Reshaping a nanobody against an Aspergillus inhibitor I9 domain

A tyrosine sits in a loop of this target, just past a strand bearing a pair of glutamates, so an aromatic ring and a patch of negative charge lie close together. The protein is an inhibitor I9 domain-containing protein from Aspergillus subgenus Circumdati, and the binder is a 119-residue nanobody.

Target sequence: MPVIVYVADREMFRDDDSIFHEILASHGIQKGDYEVELYATFPMLIFDELSDDVISELETIEVVQIERVD

Starting nanobody: EVQLLESGGGLVQPGGSLRLSCAASGRIGHILLMAWFRQAPGKERELVSEIAGRINTYYADSVKGRFTISRDNSKNTLYLQMNSLKPEDTAVYYCNADVLYRSDKESYWGQGTLVTVSS

Here is the predicted structure of the unmutated complex.
């Protein structure tokens, strides 16, 4: 079940030490484990799957929007 | 597969307003982003504005503060509200959508709608 993660803050994504990347790293998710689309000025990350725990943590970040693809 | 149909173009005086619409139809899948491009006579096509998801928006510097992009997901329709129009905004405006269908990401374009800003 694919999951789309939108980050509406470019610096949140660019900063390797941001809370966004800290959450991903804490669950073993590294750069290269997801597809990044650069058409938008804000990154859009495409995951083949993403656990509910990771989704819940990412959603605490105000600039993060998550969509599940049915 | 996916068809994009623009509407709302026309002739308007400088300082006027227009609202463009782009209706998506067919086997849409999941829309990753939608965008408006424009092409003036003798110029290259340029990105005007795009929206990813519900809230991630981009505007070219030349239109910031005057144009507003929005999306109605229930109708699979993209809008561009254009205010304070200038002759320099004269162009054919094209709708673009990137969609995810199963594992495939594909890009689609509309046929365009003409906007003329002139006295």
């Amino acid at each position: 079940m694919p999951v789309i993660v939108y980050v509406a803050d470019r610096e949140m994504f660019r900063d390797d030490d941001s809370i966004f990347h800290e959450i991903l790293a804490s669950h073993g998710i590294q750069k290269g484990d997801y597809e990044v689309e650069l058409y938008a000025t804000f990154p859009m990350l495409i995951f083949d799957e993403l656990s509910d725990d990771v989704i819940s943590e990412l959603e605490t970040i105000e600039v993060v929007q998550i969509e599940r693809v049915d | 597969e996916v068809q994009l149909l623009e509407s709302g173009g026309g002739l308007v005086q400088p300082g006027g307003s227009l609202r463009l619409s782009c209706a998506a139809s067919g086997r849409i899948g999941h829309i990753l982003l939608m965008a408006w491009f424009r092409q003036a006579p003798g110029k290259e096509r340029e990105l005007v504005s795009e929206i990813a998801g519900r809230i991630n928006t981009y505007y070219a510097d030349s239109v910031k503060g005057r144009f507003t992009i929005s999306r109605d997901n229930s109708k699979n329709t993209l809008y561009l509200q254009m205010n304070s129009l200038k002759p320099e905004d004269t162009a054919v405006y094209y709708c673009n959508a990137d969609v995810l269908y199963r594992s495939d990401k594909e890009s689609y374009w509309g046929q365009g709608t003409l906007v003329t800003v002139s006295s």

Nothing here is measured: the structures are predicted, and each effect reflects a model's assessment of the interface. Residues are numbered sequentially along each chain, without an antibody scheme. Every mutation is in the nanobody, and each mutant is built on and compared with the current lead, initially the starting design.

The first mutant combines Ile31 to Val and Leu33 to Val in CDR1, Tyr58 to Leu in CDR2 and Leu100 to Asp in CDR3. Leu33 rests on target Tyr39 and Tyr58 on target Thr41, while Ile31 grazes target Tyr6 and Leu100 grazes target Ile4 and Val69. We'd expect this variant to bind more weakly than the current lead. It has no reliable pose, but shortened packing side chains and a charge beside nonpolar residues are plausible costs.

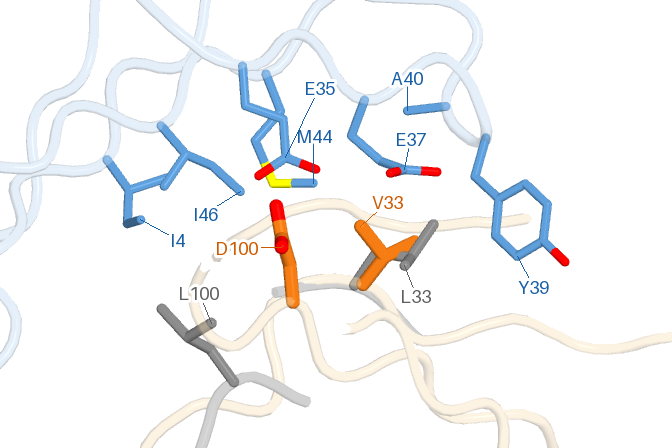
Leu100 to Asp and Leu33 to Val overlaid on the earlier pose near target Ile4 and Tyr39, with old side chains gray, new ones orange and target residues blue. Each close-up shows one of several predicted models, with close polar atoms joined by dashes; only those that persist from model to model count as bonds in the text.

Next come Glu50 to Ser and Thr57 to Val in CDR2, with Leu100 to Phe and Lys105 to Pro in CDR3. Glu50 hydrogen-bonds to the target backbone at Ala40 and Thr41, Lys105 forms a salt bridge with target Glu37, and the other two make only glancing contact. The binder ends up binding worse in the prediction. Its placement is uncertain, though serine probably cannot reach as far as glutamate, and proline has no charge for a salt bridge.

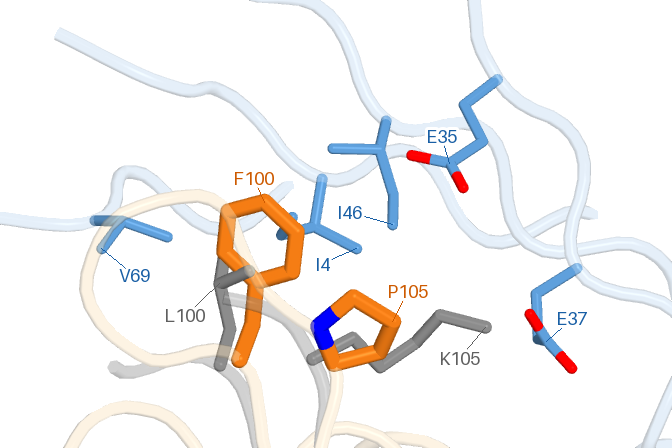
Lys105 to Pro and Leu100 to Phe overlaid on the earlier pose near target Ile4, Glu35 and Glu37.

Ile55 to Arg in CDR2 is paired with Ser107 to Val in CDR3. Ile55 brushes target Gln65, and Ser107 has no consistent contact. Together they shift predicted binding favorably, and this mutant becomes the current lead. Arg55 lies against target Gln65 and makes a backbone hydrogen bond with it, while Val107 still has no regular partner. The new contact may help, but the two effects cannot be separated.

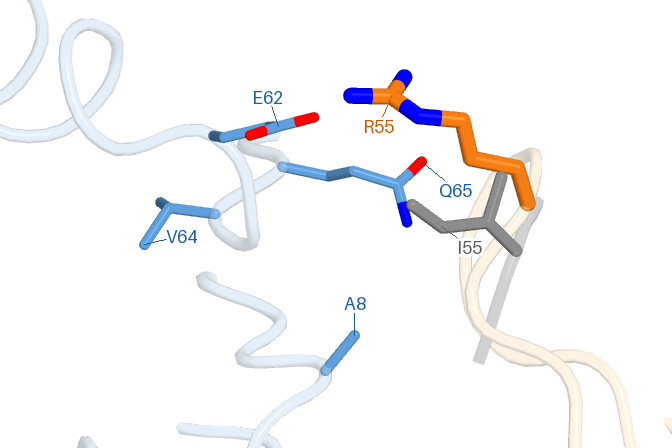
Ile55 to Arg beside target Glu62, Val64 and Gln65.

Another mutant takes Arg55 back to Ile and adds Thr57 to Ile, Asp104 to Glu and Lys105 to Arg. Besides Arg55's contact with target Gln65, Lys105 bridges target Glu35 and Glu37, Thr57 skims target Phe42, and Asp104 has no steady partner. We'd expect binding on par with the current lead, which stays. Ile55 keeps the Gln65 backbone bond, so that bond evidently does not require arginine. Arg105 pairs with target Glu37, and Ile57 and Glu104 make no lasting contact.

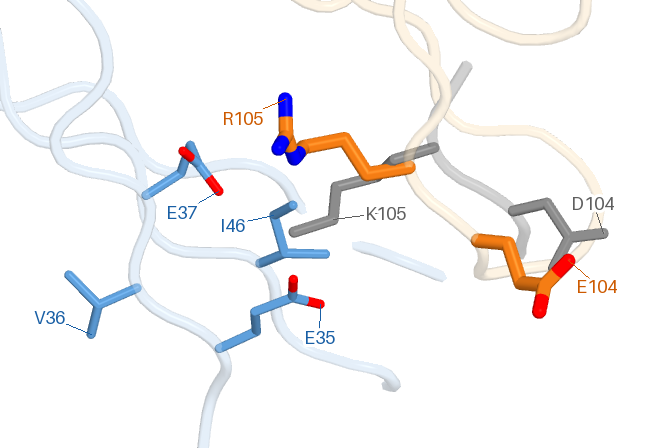
Lys105 to Arg and Asp104 to Glu near target Glu35, Glu37 and Ile46.

Leu32 to Val in CDR1 comes with Ala52 to Ile, Gly53 to Arg and Tyr58 to Leu in CDR2. Leu32 sits on target Ile4 and Met44 and makes a backbone hydrogen bond with target Tyr6. Ala52 presses against that same tyrosine, Gly53 brushes it, and Tyr58 meets target Thr41. Predicted binding ends up far worse, with no dependable pose. Valine may fall short of the nonpolar surface, while larger residues at 52 and 53 may crowd the tyrosine.

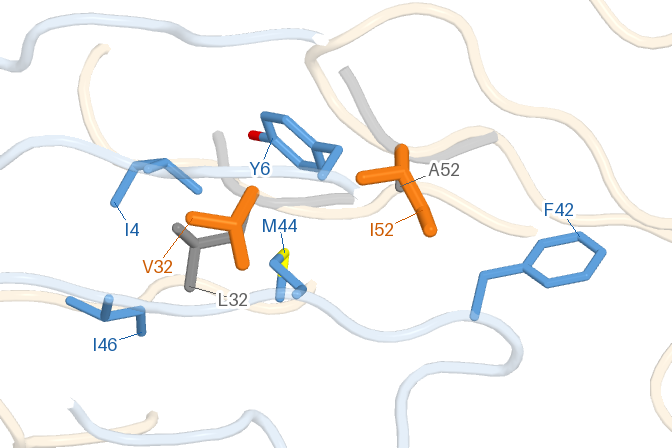
Leu32 to Val and Ala52 to Ile overlaid on the earlier pose near target Ile4, Tyr6 and Met44.

Leu32 to Phe puts a ring where leucine meets target Ile4 and Met44, and Asn56 to Thr alters a CDR2 contact with target Phe42. The pair shifts modelled binding unfavorably. The model cannot place the nanobody with confidence; a rigid ring may fit poorly here, although the threonine could also be responsible.

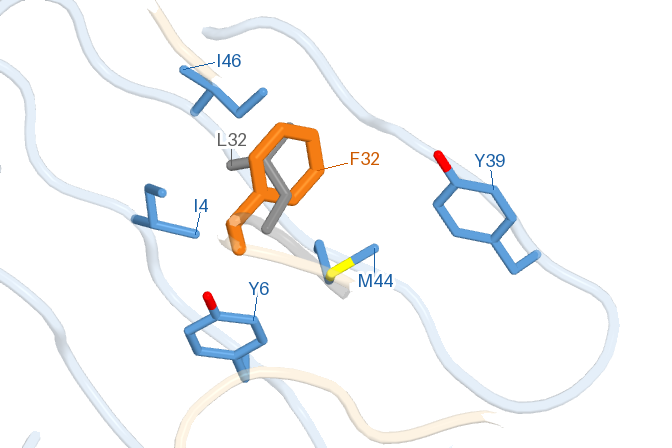
Leu32 to Phe among target Ile4, Tyr6, Met44 and Ile46.

Within CDR2, Glu50 to Thr joins Arg54 to Asn. In the current lead, Glu50 hydrogen-bonds to target Thr41, including its backbone, and Arg54 makes a backbone hydrogen bond with target Gln65. We'd expect much weaker binding from this variant. No convincing pose emerges. Asparagine could in principle keep a backbone bond, which makes the loss of glutamate's reach and charge the likelier cause.

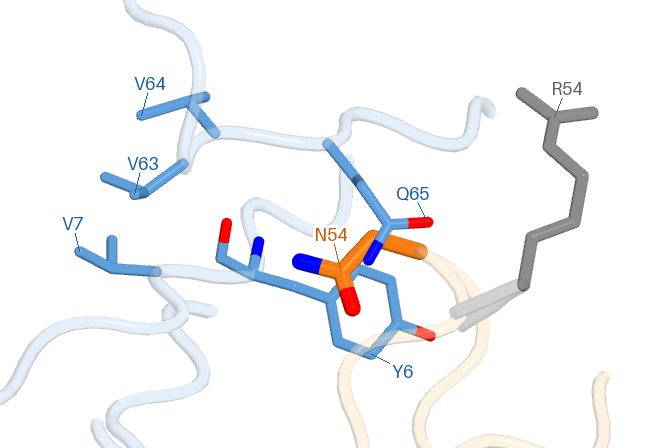
Arg54 to Asn overlaid on the earlier pose near target Tyr6, Val64 and Gln65.

Leu32 to Phe returns, now with Leu100 to Ile. Leu32 covers target Ile4 and Met44, while Leu100 only skims target Pro2, Ile4 and Val69. The binder ends up binding far worse in the model and has no trustworthy pose. Both mutants carrying Phe32 fall behind, which casts suspicion on the ring, though it is never tested alone.

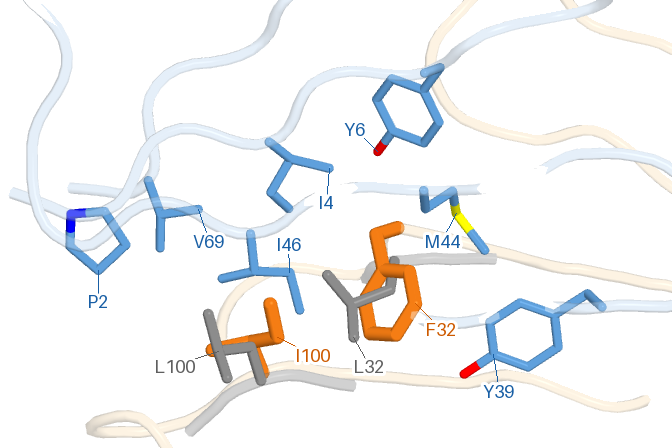
Leu32 to Phe and Leu100 to Ile near target Pro2, Ile4, Met44 and Val69.

Leu32 to Met changes the same contact with target Ile4 and Met44, alongside Lys105 to Arg at the bridge to target Glu35 and Glu37. These shift predicted binding favorably, and both enter the current lead. Met32 keeps leucine's contacts and also reaches target Ile46, while Arg105 pairs with target Glu37. Elsewhere, binder His30 gains contact with target Ile4, and binder Asn96 with target Tyr39. A long, flexible side chain probably follows this nonpolar surface better than a branched or ringed one, though the mutations share the credit.

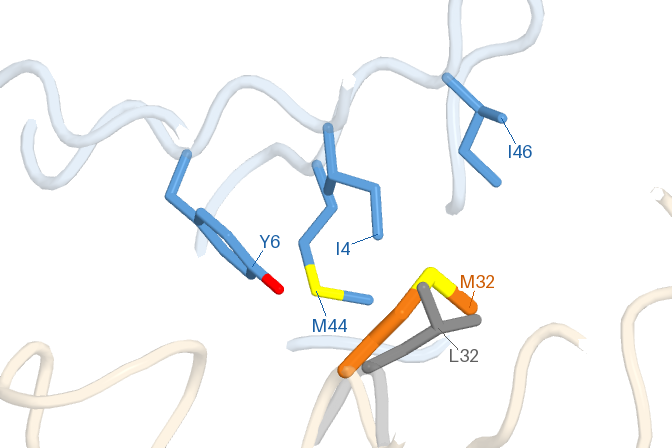
Leu32 to Met with target Ile4, Tyr6, Met44 and Ile46.

Leu33 to Glu and Tyr58 to Ser follow. Leu33 now nestles among target Tyr39, Ala40 and Met44, and Tyr58 leans on target Thr41. We'd expect binding far weaker than the current lead's. The pose is unresolved, but burying a carboxylate among those largely nonpolar groups is likely to be costly, and serine offers little packing surface.

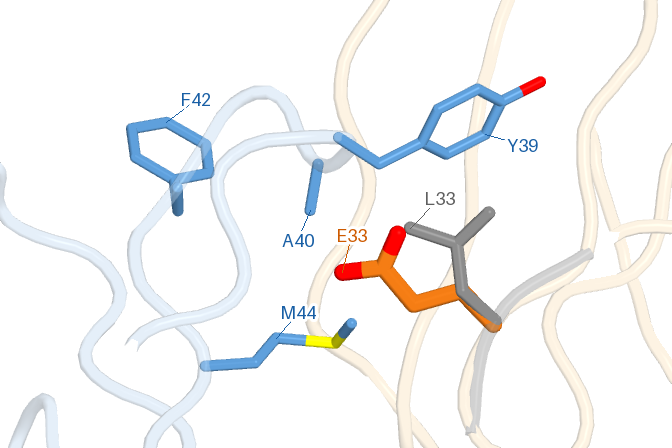
Leu33 to Glu overlaid on the earlier pose near target Tyr39, Ala40 and Met44.

His30 to Leu, Glu50 to Leu, Ala52 to Leu and Asp98 to Asn span all three CDRs. His30 hydrogen-bonds to target Glu67 and Glu50 to target Thr41, Ala52 touches target Tyr6, and Asp98 sits near the like-charged target Glu37. Predicted binding ends up much worse, without a credible pose. Leucines cannot make those side-chain hydrogen bonds and may be too bulky at 52, which could mask any benefit from neutralizing Asp98.

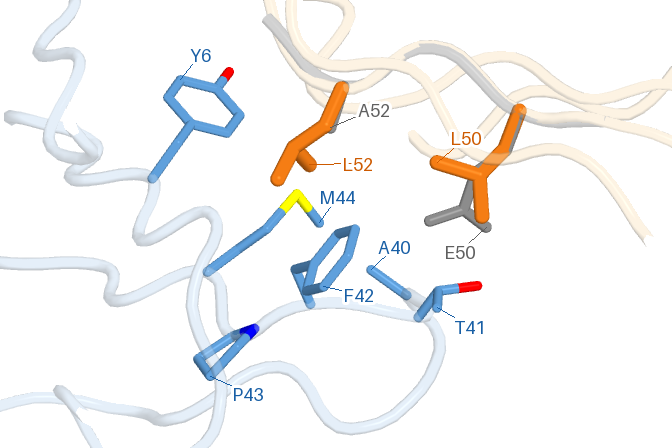
Ala52 to Leu and Glu50 to Leu overlaid on the earlier pose near target Tyr6, Ala40 and Thr41.

Two asparagines change next, Asn56 to Asp and Asn96 to Ser. Asn56 now touches target Ala8, and Asn96, in CDR3, packs against and hydrogen-bonds to target Tyr39. The pair shifts modelled binding sharply for the worse, leaving the pose uncertain. Serine may be too short to hold the tyrosine, and an added negative charge may be unwelcome on this acidic target.

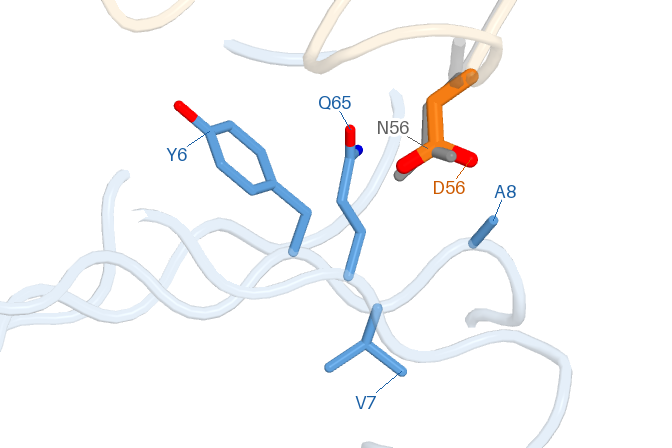
Asn56 to Asp overlaid on the earlier pose near target Tyr6, Ala8 and Gln65.

Asp98 to Leu is made alone, replacing the carboxylate close to target Glu37. We'd expect stronger binding than the current lead's, and the mutation is kept. Leu98 packs against target Glu37 and Tyr39, although binder Leu33 loses touch with target Met44. This gain belongs to one mutation, which probably both relieves charge repulsion and gives the tyrosine ring a nonpolar partner.

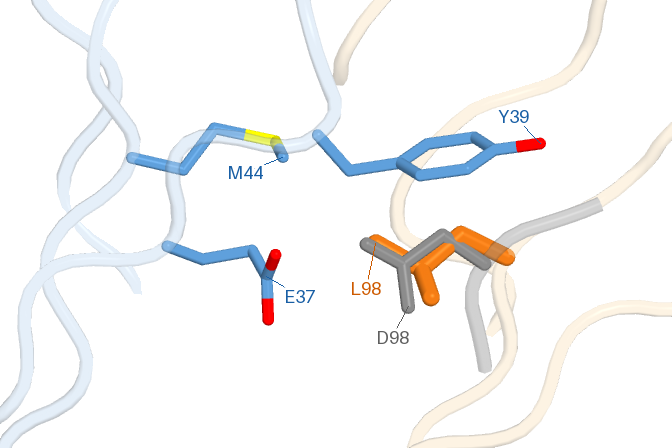
Asp98 to Leu with target Glu37, Tyr39 and Met44.

Ile31 to Leu accompanies Glu50 to Leu. Ile31 has no regular contact, whereas Glu50 lies against target Ala40 and hydrogen-bonds to target Thr41. The binder ends up binding far worse in the prediction, and its pose shifts. Leu50 meets target Tyr6 and Phe42 instead, Leu31 still has no steady partner, and binder Met32 loses its backbone bond to target Tyr6. Despite some new packing, the rearrangement suggests that Glu50's hydrogen bonds hold the nanobody in register.

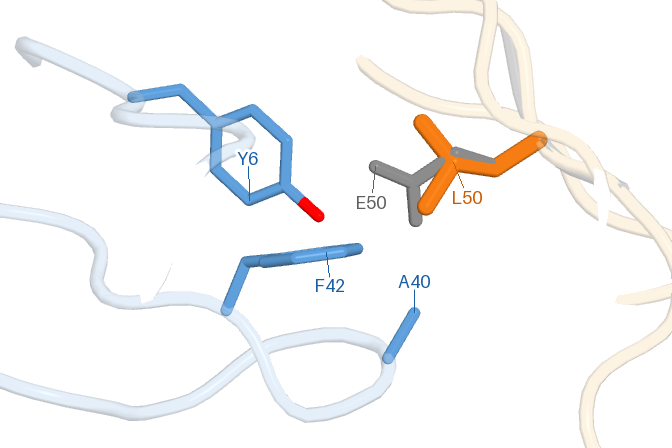
Glu50 to Leu near target Tyr6, Ala40 and Phe42, with the old binder overlaid on the new pose.

Thr57 to Ile and Tyr58 to Asn in CDR2 arrive with Val99 to Ile and Leu100 to Tyr in CDR3. Tyr58 touches target Thr41, Thr57 skims target Phe42, Leu100 grazes target Ile4 and Val69, and Val99 has no steady contact. The set shifts predicted binding favorably, and all four join the current lead. Tyr100 packs against target Pro2, Ile46 and Val69, Asn58 still meets target Thr41, and neither isoleucine engages the target consistently. Tyrosine's broader contact is the likeliest contributor, though it is not isolated, and the earlier Phe100 mutant shows that a ring here guarantees nothing.

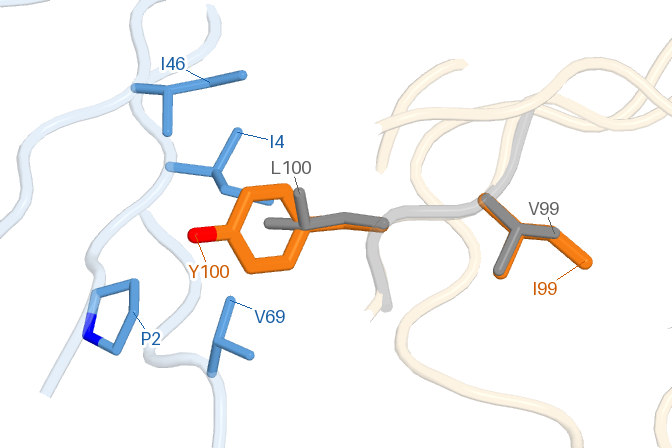
Leu100 to Tyr and Val99 to Ile near target Pro2, Ile4, Ile46 and Val69.

Arg105 to Lys is a single mutation at a residue that bridges target Glu35 and Glu37 and touches target Ile46. We'd expect binding on par with the current lead, so arginine stays. Lysine reproduces all those contacts, suggesting that either long, positive side chain will do. In hindsight, this points toward Met32 as the source of the gain it shared with Arg105.

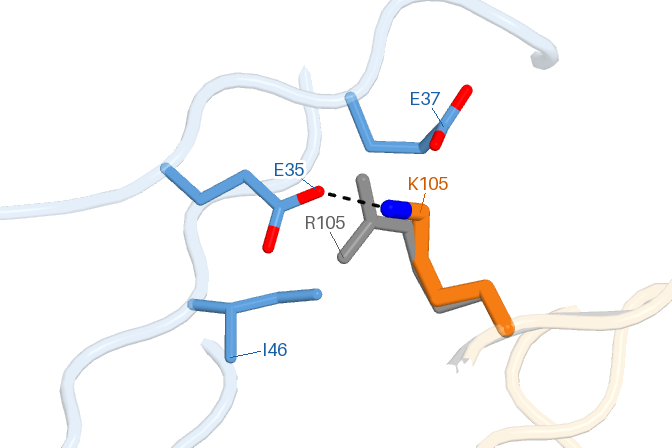
Arg105 to Lys with target Glu35, Glu37 and Ile46.

Ala52 to Lys, Leu98 to Glu, Tyr100 to Asp and Val107 to Gln are tried together. Ala52 touches target Tyr6, Leu98 target Glu37 and Tyr39, and Tyr100 the patch around target Ile46, while Val107 now rests on target Tyr39. Modelled binding ends up far worse, with no reliable pose. Glu98 presumably restores the repulsion with target Glu37, and the other mutations put charged or polar groups into packing positions.

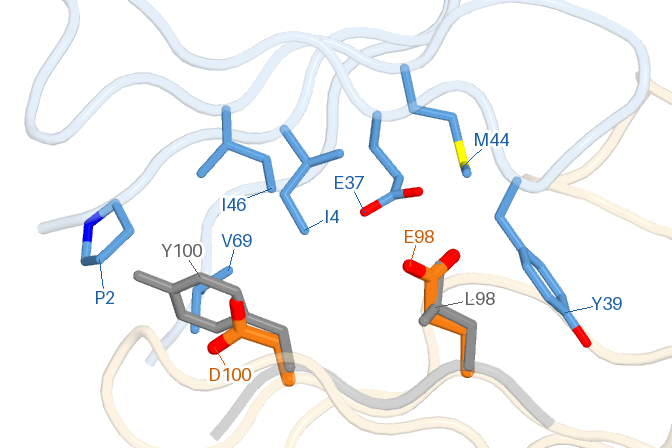
Tyr100 to Asp and Leu98 to Glu overlaid on the earlier pose near target Glu37, Tyr39, Ile46 and Val69.

Met32 to Leu, Tyr100 to Leu and Arg105 to Lys restore starting residues, alongside Val107 to Asn. Met32, Tyr100 and Arg105 all touch target Ile46, among other partners, and Val107 touches target Tyr39. The combination shifts predicted binding strongly for the worse. Both leucines miss Ile46, and binder His30 and Ala52 each lose a contact. Lys105 keeps its salt bridges and Asn107 adds a hydrogen bond to target Tyr39, so thinner packing at 32 and 100 is the likely cause.

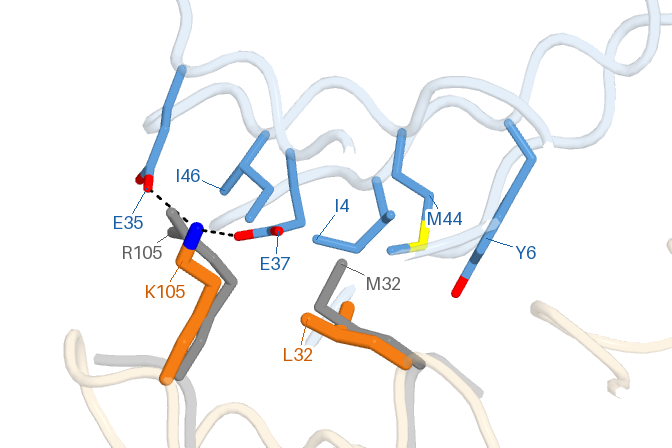
Met32 to Leu and Arg105 to Lys near target Ile4, Glu35, Glu37, Met44 and Ile46.

The best design overall is therefore the mutant that introduced Tyr100. It carries Met32, Arg55, Ile57, Asn58, Leu98, Ile99, Tyr100, Arg105 and Val107, has a confidently modelled interface, and is predicted to bind far better than the start.

Final nanobody: EVQLLESGGGLVQPGGSLRLSCAASGRIGHIMLMAWFRQAPGKERELVSEIAGRRNINYADSVKGRFTISRDNSKNTLYLQMNSLKPEDTAVYYCNALIYYRSDREVYWGQGTLVTVSS

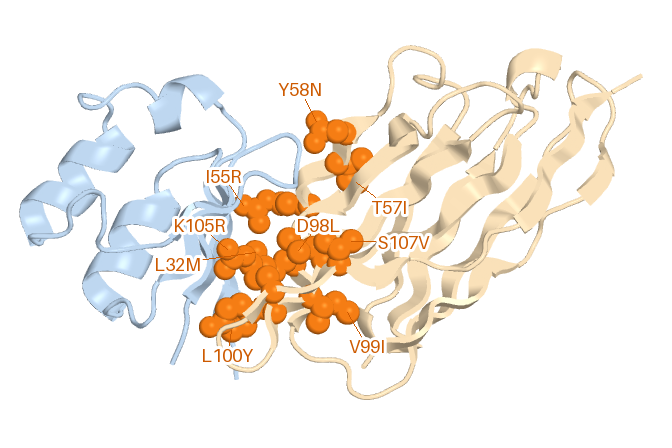
The final complex, with the target pale blue, the nanobody pale orange and side chains that differ from the start as orange spheres.

For this target, the predictions favor good coverage of the nonpolar surface formed by its Pro2, Ile4, Met44, Ile46 and Val69, using a flexible methionine at binder position 32 and a tyrosine at 100. Around target Tyr39, they favor nonpolar residues at binder positions 33 and 98 and a hydrogen-bonding asparagine at 96. Target Glu35 and Glu37 suit either lysine or arginine at binder position 105.

They also favor keeping the polar anchors: binder Glu50 on target Thr41, binder His30 on target Glu67, and the backbone bonds from CDR2 to target Gln65. They disfavor acids at binder positions 33, 98 and 100, valine or phenylalanine at 32, anything bulky at 52, and replacing Glu50. Most of these preferences come from combined mutations, so the firmest are leucine over aspartate at 98 and a positive side chain of either kind at 105.